# A minibinder against a bacterial NADP-dependent oxidoreductase domain-containing protein

The binder covers an exposed β-strand on this bacterial protein, along with the largely hydrophobic face of the helix beside it. All structures and binding effects here are computational predictions, with no experimental measurements behind them.

Target sequence: MTEILKRKEAPFIIHQMRYNMFSRALLEDDLSPVLEEEGLGAITFSPLAQGLLTNRYLHGIPEDSRAHRKEIPFLSEEQVGSTLEKIKALQTIAVSRGQSLAQIALAWNLRQKSVTSVLIGASRLSQLQESVRMMDNLDFSPEEELRIDQILE

Starting binder: RRRRRRRRRRFIQIAIFKRPNGSLGIRFLRATGEDEDDDVDLEALVAAIRSASPGDPPIYFDQ

Predicted complex (target, then binder):
């Protein structure tokens, strides 16, 4: 259970939680029905999945297990291969939309009805500028949503 | 000789939020500077966001 402001006298306004293409079940399966029933929304964080949903890894990750653990410590060796396949497949959708992988990850986050806002951090202003340009194409067709769901399964 | 540096990255955080009318807004939350500008240039950020989002709703900054 994520912390809720109910413990701090603002119980119905803010639900902050991790939500991204690789971490979707808690919001979509468990919380969204409750939030909708109560008229509430979510503030999401980590929309780019610790950098996985950027162009950083599109061309691979070192296969040496020591280098892999230093660069992506949150993925097991078994998860690396399937995650890279998913990222490459998502990239094809991003290209078809005229967007970067980071941009579709953000637009996808905001397409979720329960999401009222998404928190984005970056080390450079140019990274935020790129991310914000996702506003040029926010809508996913039913075909695109189906393809994304199939890639993520 | 190489000296260890503990603050080498700038971190800038914003929120992109949904307005009741269906448009998106952007709120600046904070910045921490390391070896570059310590402060976010808000005018440059606004200009960059407006050039990337030519829509009608103005960009709101929470001071």
């Amino acid at each position: 259970m994520t912390e809720i402001l109910k413990r701090k006298e603002a119980p119905f306004i803010i639900h902050q939680m991790r939500y991204n293409m690789f971490s979707r079940a808690l919001l979509e399966d468990d919380l969204s029905p409750v939030l909708e029933e109560e008229g509430l929304g979510a503030i999401t964080f980590s929309p780019l999945a610790q950098g996985l949903l950027t162009n950083r890894y599109l061309h691979g990750i070192p296969e040496d297990s020591r280098a892999h653990r230093k660069e992506i410590p949150f993925l097991s060796e078994e998860q690396v291969g399937s995650t890279l396949e998913k990222i490459k497949a998502l990239q094809t959708i991003a290209v078809s939309r005229g967007q970067s992988l980071a941009q579709i990850a953000l637009a996808w986050n905001l397409r979720q009805k329960s999401v009222t806002s998404v928190l984005i951090g970056a080390s450079r202003l140019s990274q935020l500028q790129e991310s914000v340009r996702m506003m040029d194409n926010l809508d996913f067709s039913p075909e695109e949503e189906l393809r994304i769901d199939q890639i993520l399964e | 000789r190489r000296r260890r540096r503990r603050r080498r990255r700038r971190f800038i955080q914003i929120a992109i939020f949904k307005r009741p009318n269906g448009s998106l807004g952007i709120r600046f939350l904070r910045a921490t500077g390391e070896d570059e500008d310590d402060d976010v240039d808000l005018e440059a950020l606004v200009a960059a966001i407006r050039s990337a989002s030519p829509g009608d709703p103005p960009i709101y900054f929470d001071q």

The binder's first strand pairs with the target's strand, with Ile12, Ile14 and Ile16 making backbone hydrogen bonds to target Ala122, Ile120 and Val118. Its second strand and its helix cover target Leu125, Val132 and Met135. Each variant is compared with the parent sequence, the best design up to that point. Residues belong to the binder unless marked as the target's.

## The strands and the N-terminal loop

Leucine in place of Ile12, with isoleucine in place of Leu24, is worth a look because it is predicted to impair binding. Position 12 keeps its backbone bond but loses target Leu125, while position 24, on the second strand, loses target Leu110. Both substitutions only move a branch point, so shape probably matters.

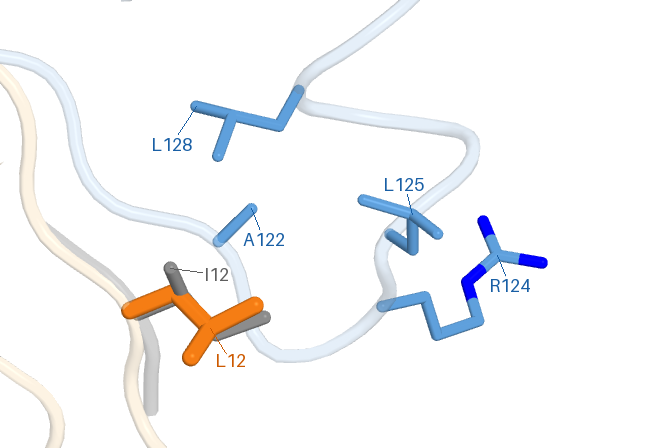
Leucine in place of Ile12 near target Ala122, Leu125 and Leu128, with the old side chain gray, the new one orange and target residues blue. Each close-up shows one of several predicted models, with close polar atoms joined by dashes; some don't hold up in repeat predictions, and the text doesn't count them.

The variant with proline in place of Arg9 and methionine in place of Arg10 is predicted to bind far more tightly, and becomes the parent sequence. Local contacts do not explain this: loop position 9 still has no steady partner, and position 10 still grazes target Ala122 and Ser123. Elsewhere, Ser53 gains a hydrogen bond to target Asp136, and Ile59 meets target Met135.

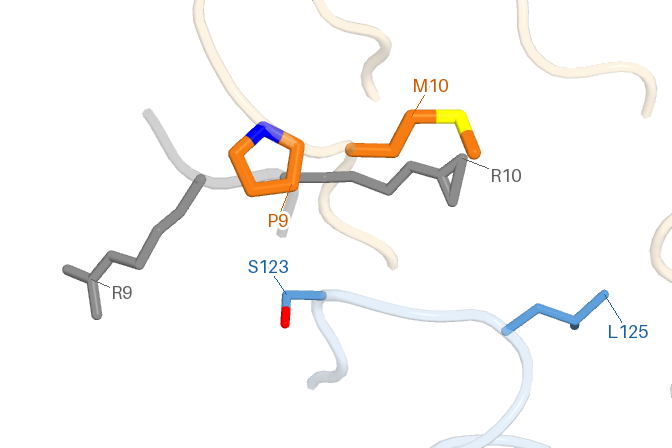
Proline in place of Arg9 and methionine in place of Arg10, with target Ser123 and Leu125.

Against the parent sequence, asparagine in place of Arg7 with serine in place of Ala15 roughly ties on predicted affinity, and neither is kept. Loop position 7 has no lasting contact either way, and first-strand position 15 only brushes the target's strand.

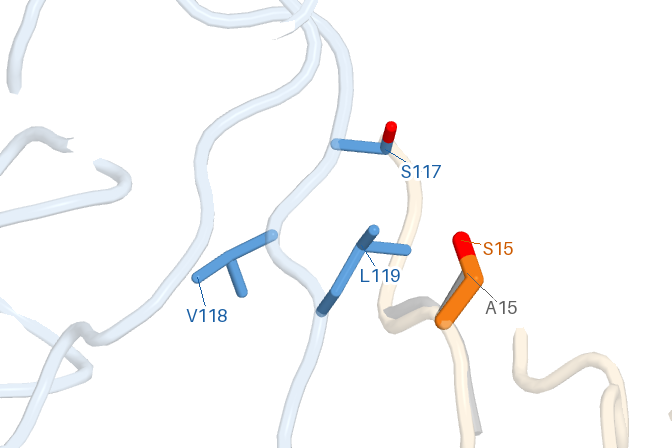
Serine in place of Ala15, beside target Ser117, Val118 and Leu119.

## The helix and its surroundings

With serine in place of Pro9 and phenylalanine in place of Ala48, predicted binding goes down. Position 9 remains free of the target. On the helix, the new ring reaches target Gln129 and Val132, while Ala52 and Ile49 lose those same partners, suggesting that it crowds its neighbors.

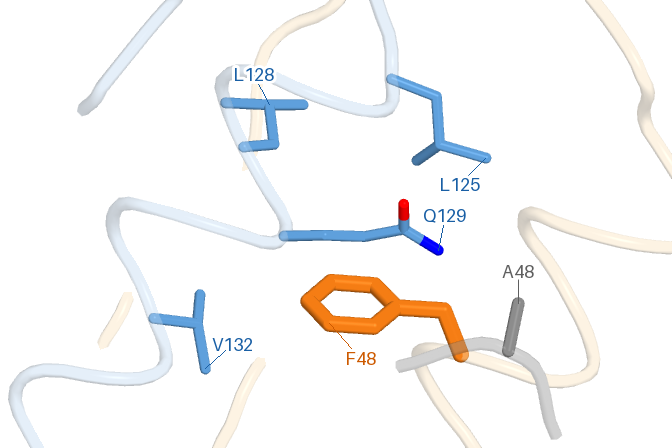
Phenylalanine in place of Ala48, with target Leu125, Leu128, Gln129 and Val132.

Following the introduction of leucine in place of Met10 and glycine in place of Ala48, the modelled complex shows impaired binding. Leu10 skims the target as methionine does. Gly48 loses target Leu125 and a backbone hydrogen bond to target Gln129, and the binder shifts. Glycine's flexibility may loosen the helix.

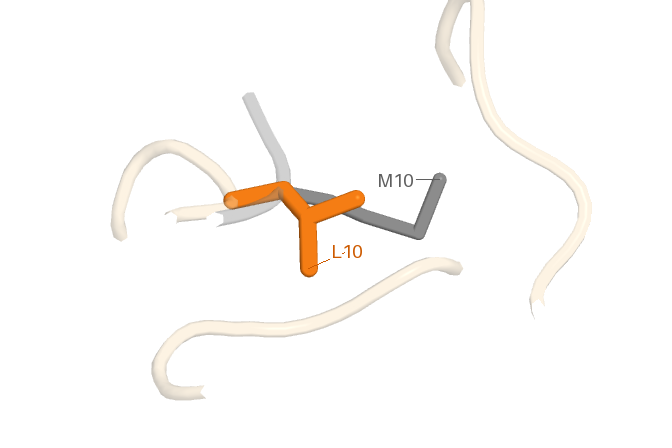
Leucine in place of Met10, with no target residue near enough to draw.

As for arginine in place of Met10 and glutamate in place of Ile59, predicted binding suffers greatly. Position 10 keeps its faint contacts. The binder moves, and position 59, on the third strand, trades hydrophobic contact with target Met135 for a backbone hydrogen bond to target Gln127. A charge may suit that setting poorly, though either substitution could be responsible.

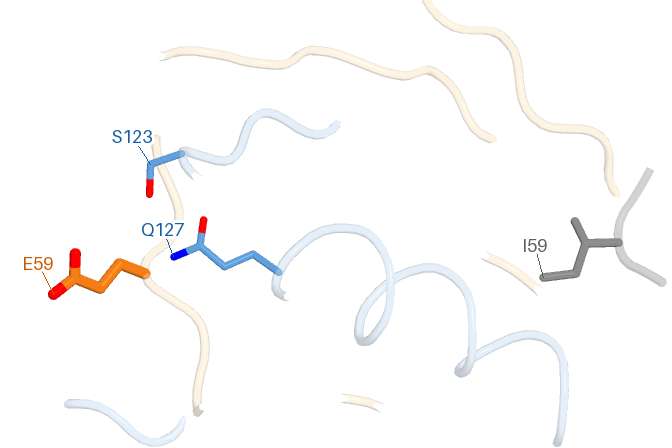
Glutamate in place of Ile59, with target Ser123 and Gln127 and the old binder overlaid on the new pose.

Serine in place of Ala15, with alanine in place of Ser51, deserves a look because it hardly moves predicted binding. Ser15 again brushes the target's strand, and helix position 51 gives up only a marginal contact with target Gln129. The parent sequence stays.

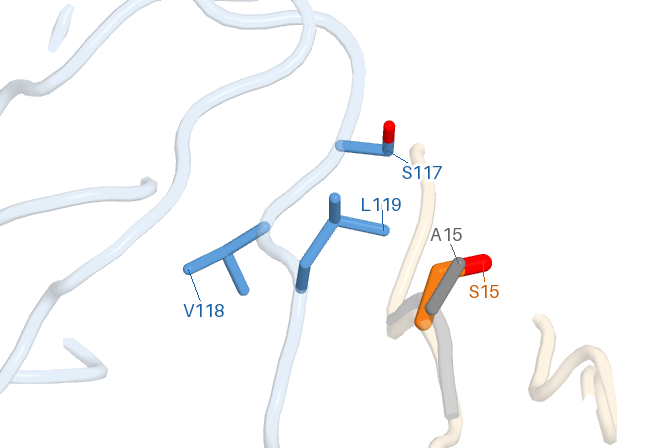
Serine in place of Ala15, alongside target Ser117, Val118 and Leu119.

The variant with alanine in place of both Ser53 and Ile59 is predicted to bind far less tightly. Ala53, in the loop after the helix, lacks the hydroxyl for bonding to target Asp136, and Ala59 falls short of target Met135. This variant alone cannot separate the two losses.

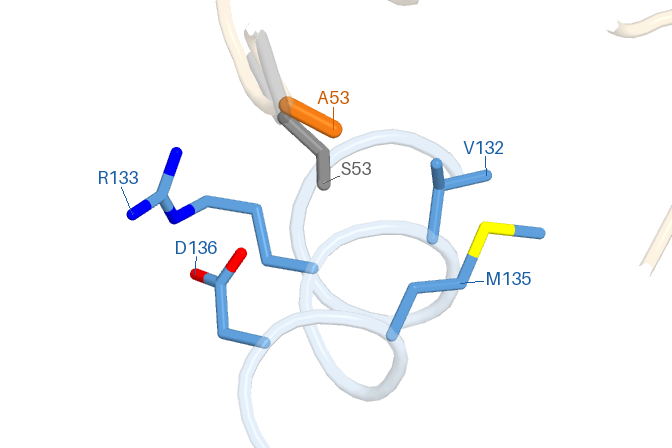
Alanine in place of Ser53, with target Val132, Arg133, Met135 and Asp136.

Against the parent sequence, valine in place of Ala52 with glutamate in place of Ile59 loses heavily on predicted affinity. Helix position 52 switches from target Gln129 to Val132, which Ile49 releases, and Glu59 finds no steady partner. Each replacement of Ile59 accompanies a large loss, suggesting a need for hydrophobic bulk there.

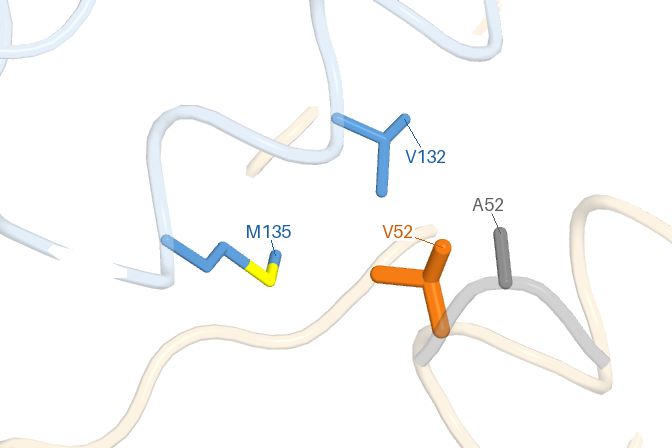
Valine in place of Ala52, with target Val132 and Met135 and the old binder overlaid on the new pose.

## The sheet and the hydrophobic patch

With methionine in place of Ala15 and asparagine in place of Lys18, computed binding goes down. Met15 gains contact with target Ile43, Ser117 and Leu119. Lysine, however, bonds to the backbone of target Leu110, Gln112 and Val115, and of these the shorter asparagine reaches only Val115. That loss plausibly outweighs the added packing.

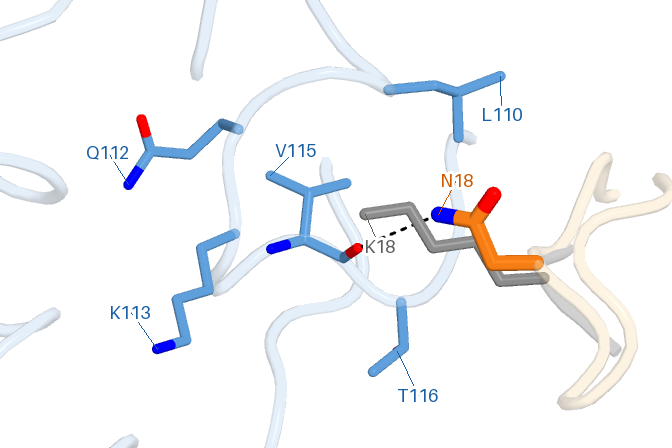
Asparagine in place of Lys18, with target Leu110, Gln112, Val115 and Thr116.

Once valine stands in place of Ile16 and glutamine in place of Ile26, the modelled complex shows greatly impaired binding. Position 16 exchanges target Leu110 for Ile120, and second-strand position 26 keeps target Val132 but loses Met135. A polar amide probably fits this greasy patch badly, although the smaller valine may contribute.

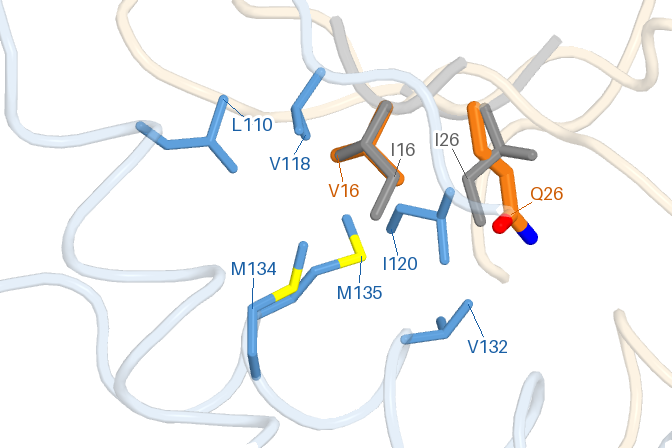
Valine in place of Ile16 and glutamine in place of Ile26, with target Leu110, Ile120, Val132, Met134 and Met135.

In the case of leucine in place of Ile12 and valine in place of Leu24, predicted binding suffers. Position 12 keeps its contacts. Leu24 spans target Leu110, Met134, Met135 and Leu138, whereas valine retains only Met135, so lost reach is a likely cause.

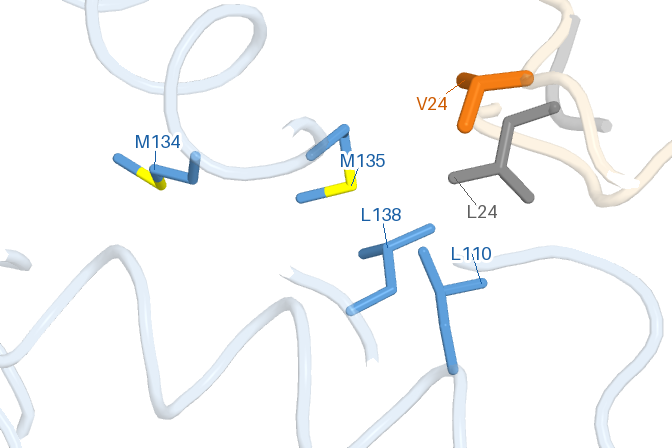
Valine in place of Leu24, with target Leu110, Met134, Met135 and Leu138.

## Along the target's strand and helix

Tyrosine in place of Gln13, with alanine in place of Ile49, merits a look because it is predicted to impair binding severely. Tyr13 rests against target Ile120 and Gly121, which glutamine only grazes. But Ala49 loses target Val132 and the binder shifts, suggesting that isoleucine helps seat the helix.

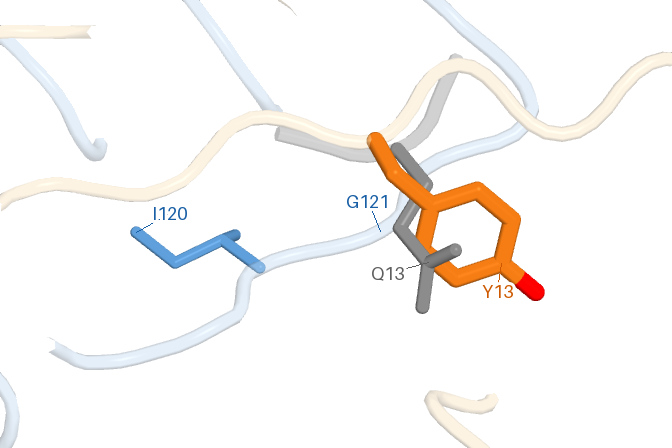
Tyrosine in place of Gln13, beside target Ile120 and Gly121.

The variant with asparagine in place of Phe11 and alanine in place of Ser53 is predicted to bind more tightly, and becomes the parent sequence. Position 11 gives up target Gly121, and position 53 its bond to target Asp136. However, Met10 gains a backbone hydrogen bond with target Ser123 and contact with target Leu125, so longer strand pairing may explain the gain.

Since Ala53 is tolerated here, Ala59 looks the likelier cause of the earlier double-alanine loss. Yet Ile59 now leaves target Met135, hinting that its role may lie partly in the binder's own fold.

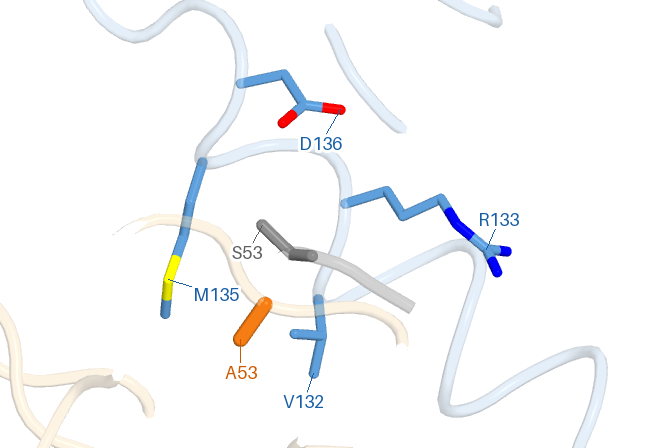
Alanine in place of Ser53, near target Val132, Met135 and Asp136.

Against this parent sequence, leucine in place of Ile16 with methionine in place of Leu45 loses on predicted affinity. Leu16 keeps its backbone bond but drops target Leu110 and Met135, while helix position 45 loosens its hold on target Leu125. Hydrophobicity alone again seems insufficient.

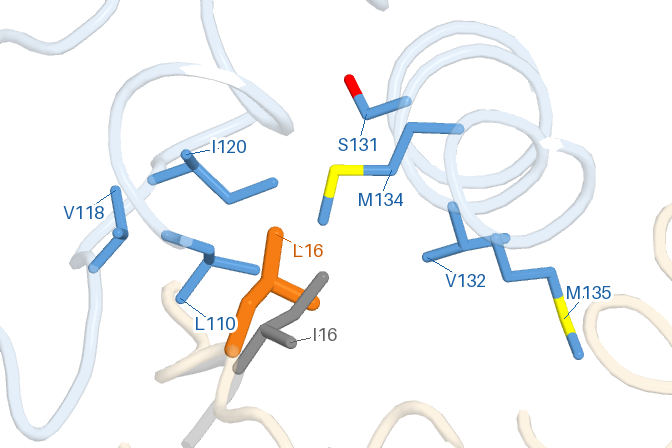
Leucine in place of Ile16, with target Leu110, Val118, Ile120, Met134 and Met135.

With valine in place of both Ile26 and Pro57, predicted binding stays about level, and neither is kept. Loop position 57 still rests on target Met135, while Val26 loses target Val132 and only skims Met135. Position 26 apparently tolerates a smaller nonpolar residue.

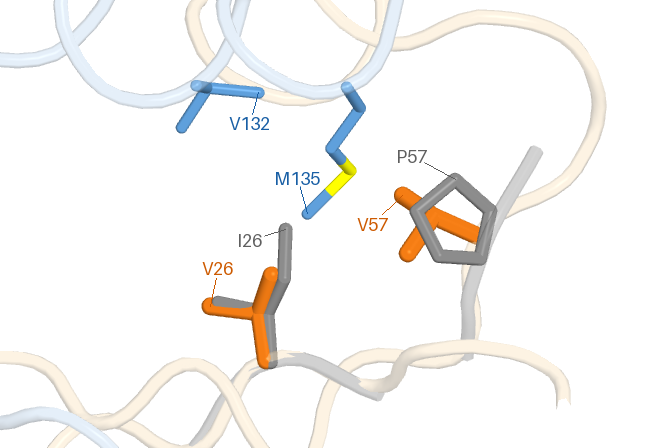
Valine in place of Ile26 and Pro57, with target Val132 and Met135.

## The whole interface

The best design carries Pro9, Met10, Asn11 and Ala53, and is predicted to bind far better than the starting binder.

Final sequence: RRRRRRRRPMNIQIAIFKRPNGSLGIRFLRATGEDEDDDVDLEALVAAIRSAAPGDPPIYFDQ

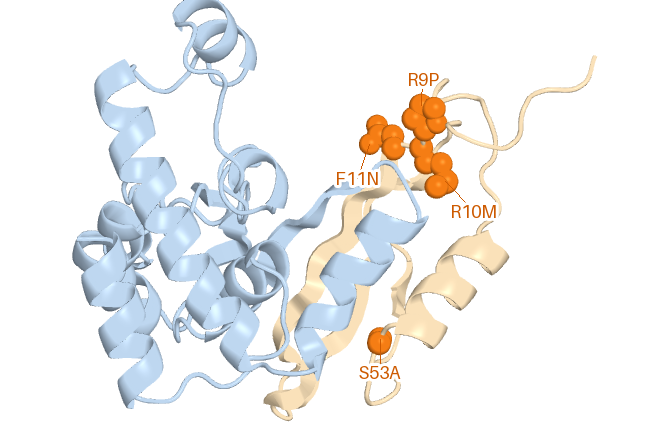
The final complex, with the target pale blue, the binder pale orange and side chains that differ from the start as orange spheres.

The predictions favor backbone pairing from binder positions 10 through 18 along target Ser123 to Thr116, with a long hydrogen-bond donor, Lys18, reaching the target's loop. They favor closely fitted aliphatic side chains on the hydrophobic face: isoleucine at 12, 14, 16 and 49, leucine at 24 and 45, and isoleucine or valine at 26. They also favor Pro9 with Met10, Asn11 with Ala53, a small alanine at 48 and isoleucine at 59.

Because the substitutions come in pairs, advice on single positions remains an inference. With that caution, the predictions argue against shortening Lys18, Leu24 or Ile49, rebranching the hydrophobic anchors, and placing glutamine at 26, glycine or phenylalanine at 48, or glutamate or alanine at 59.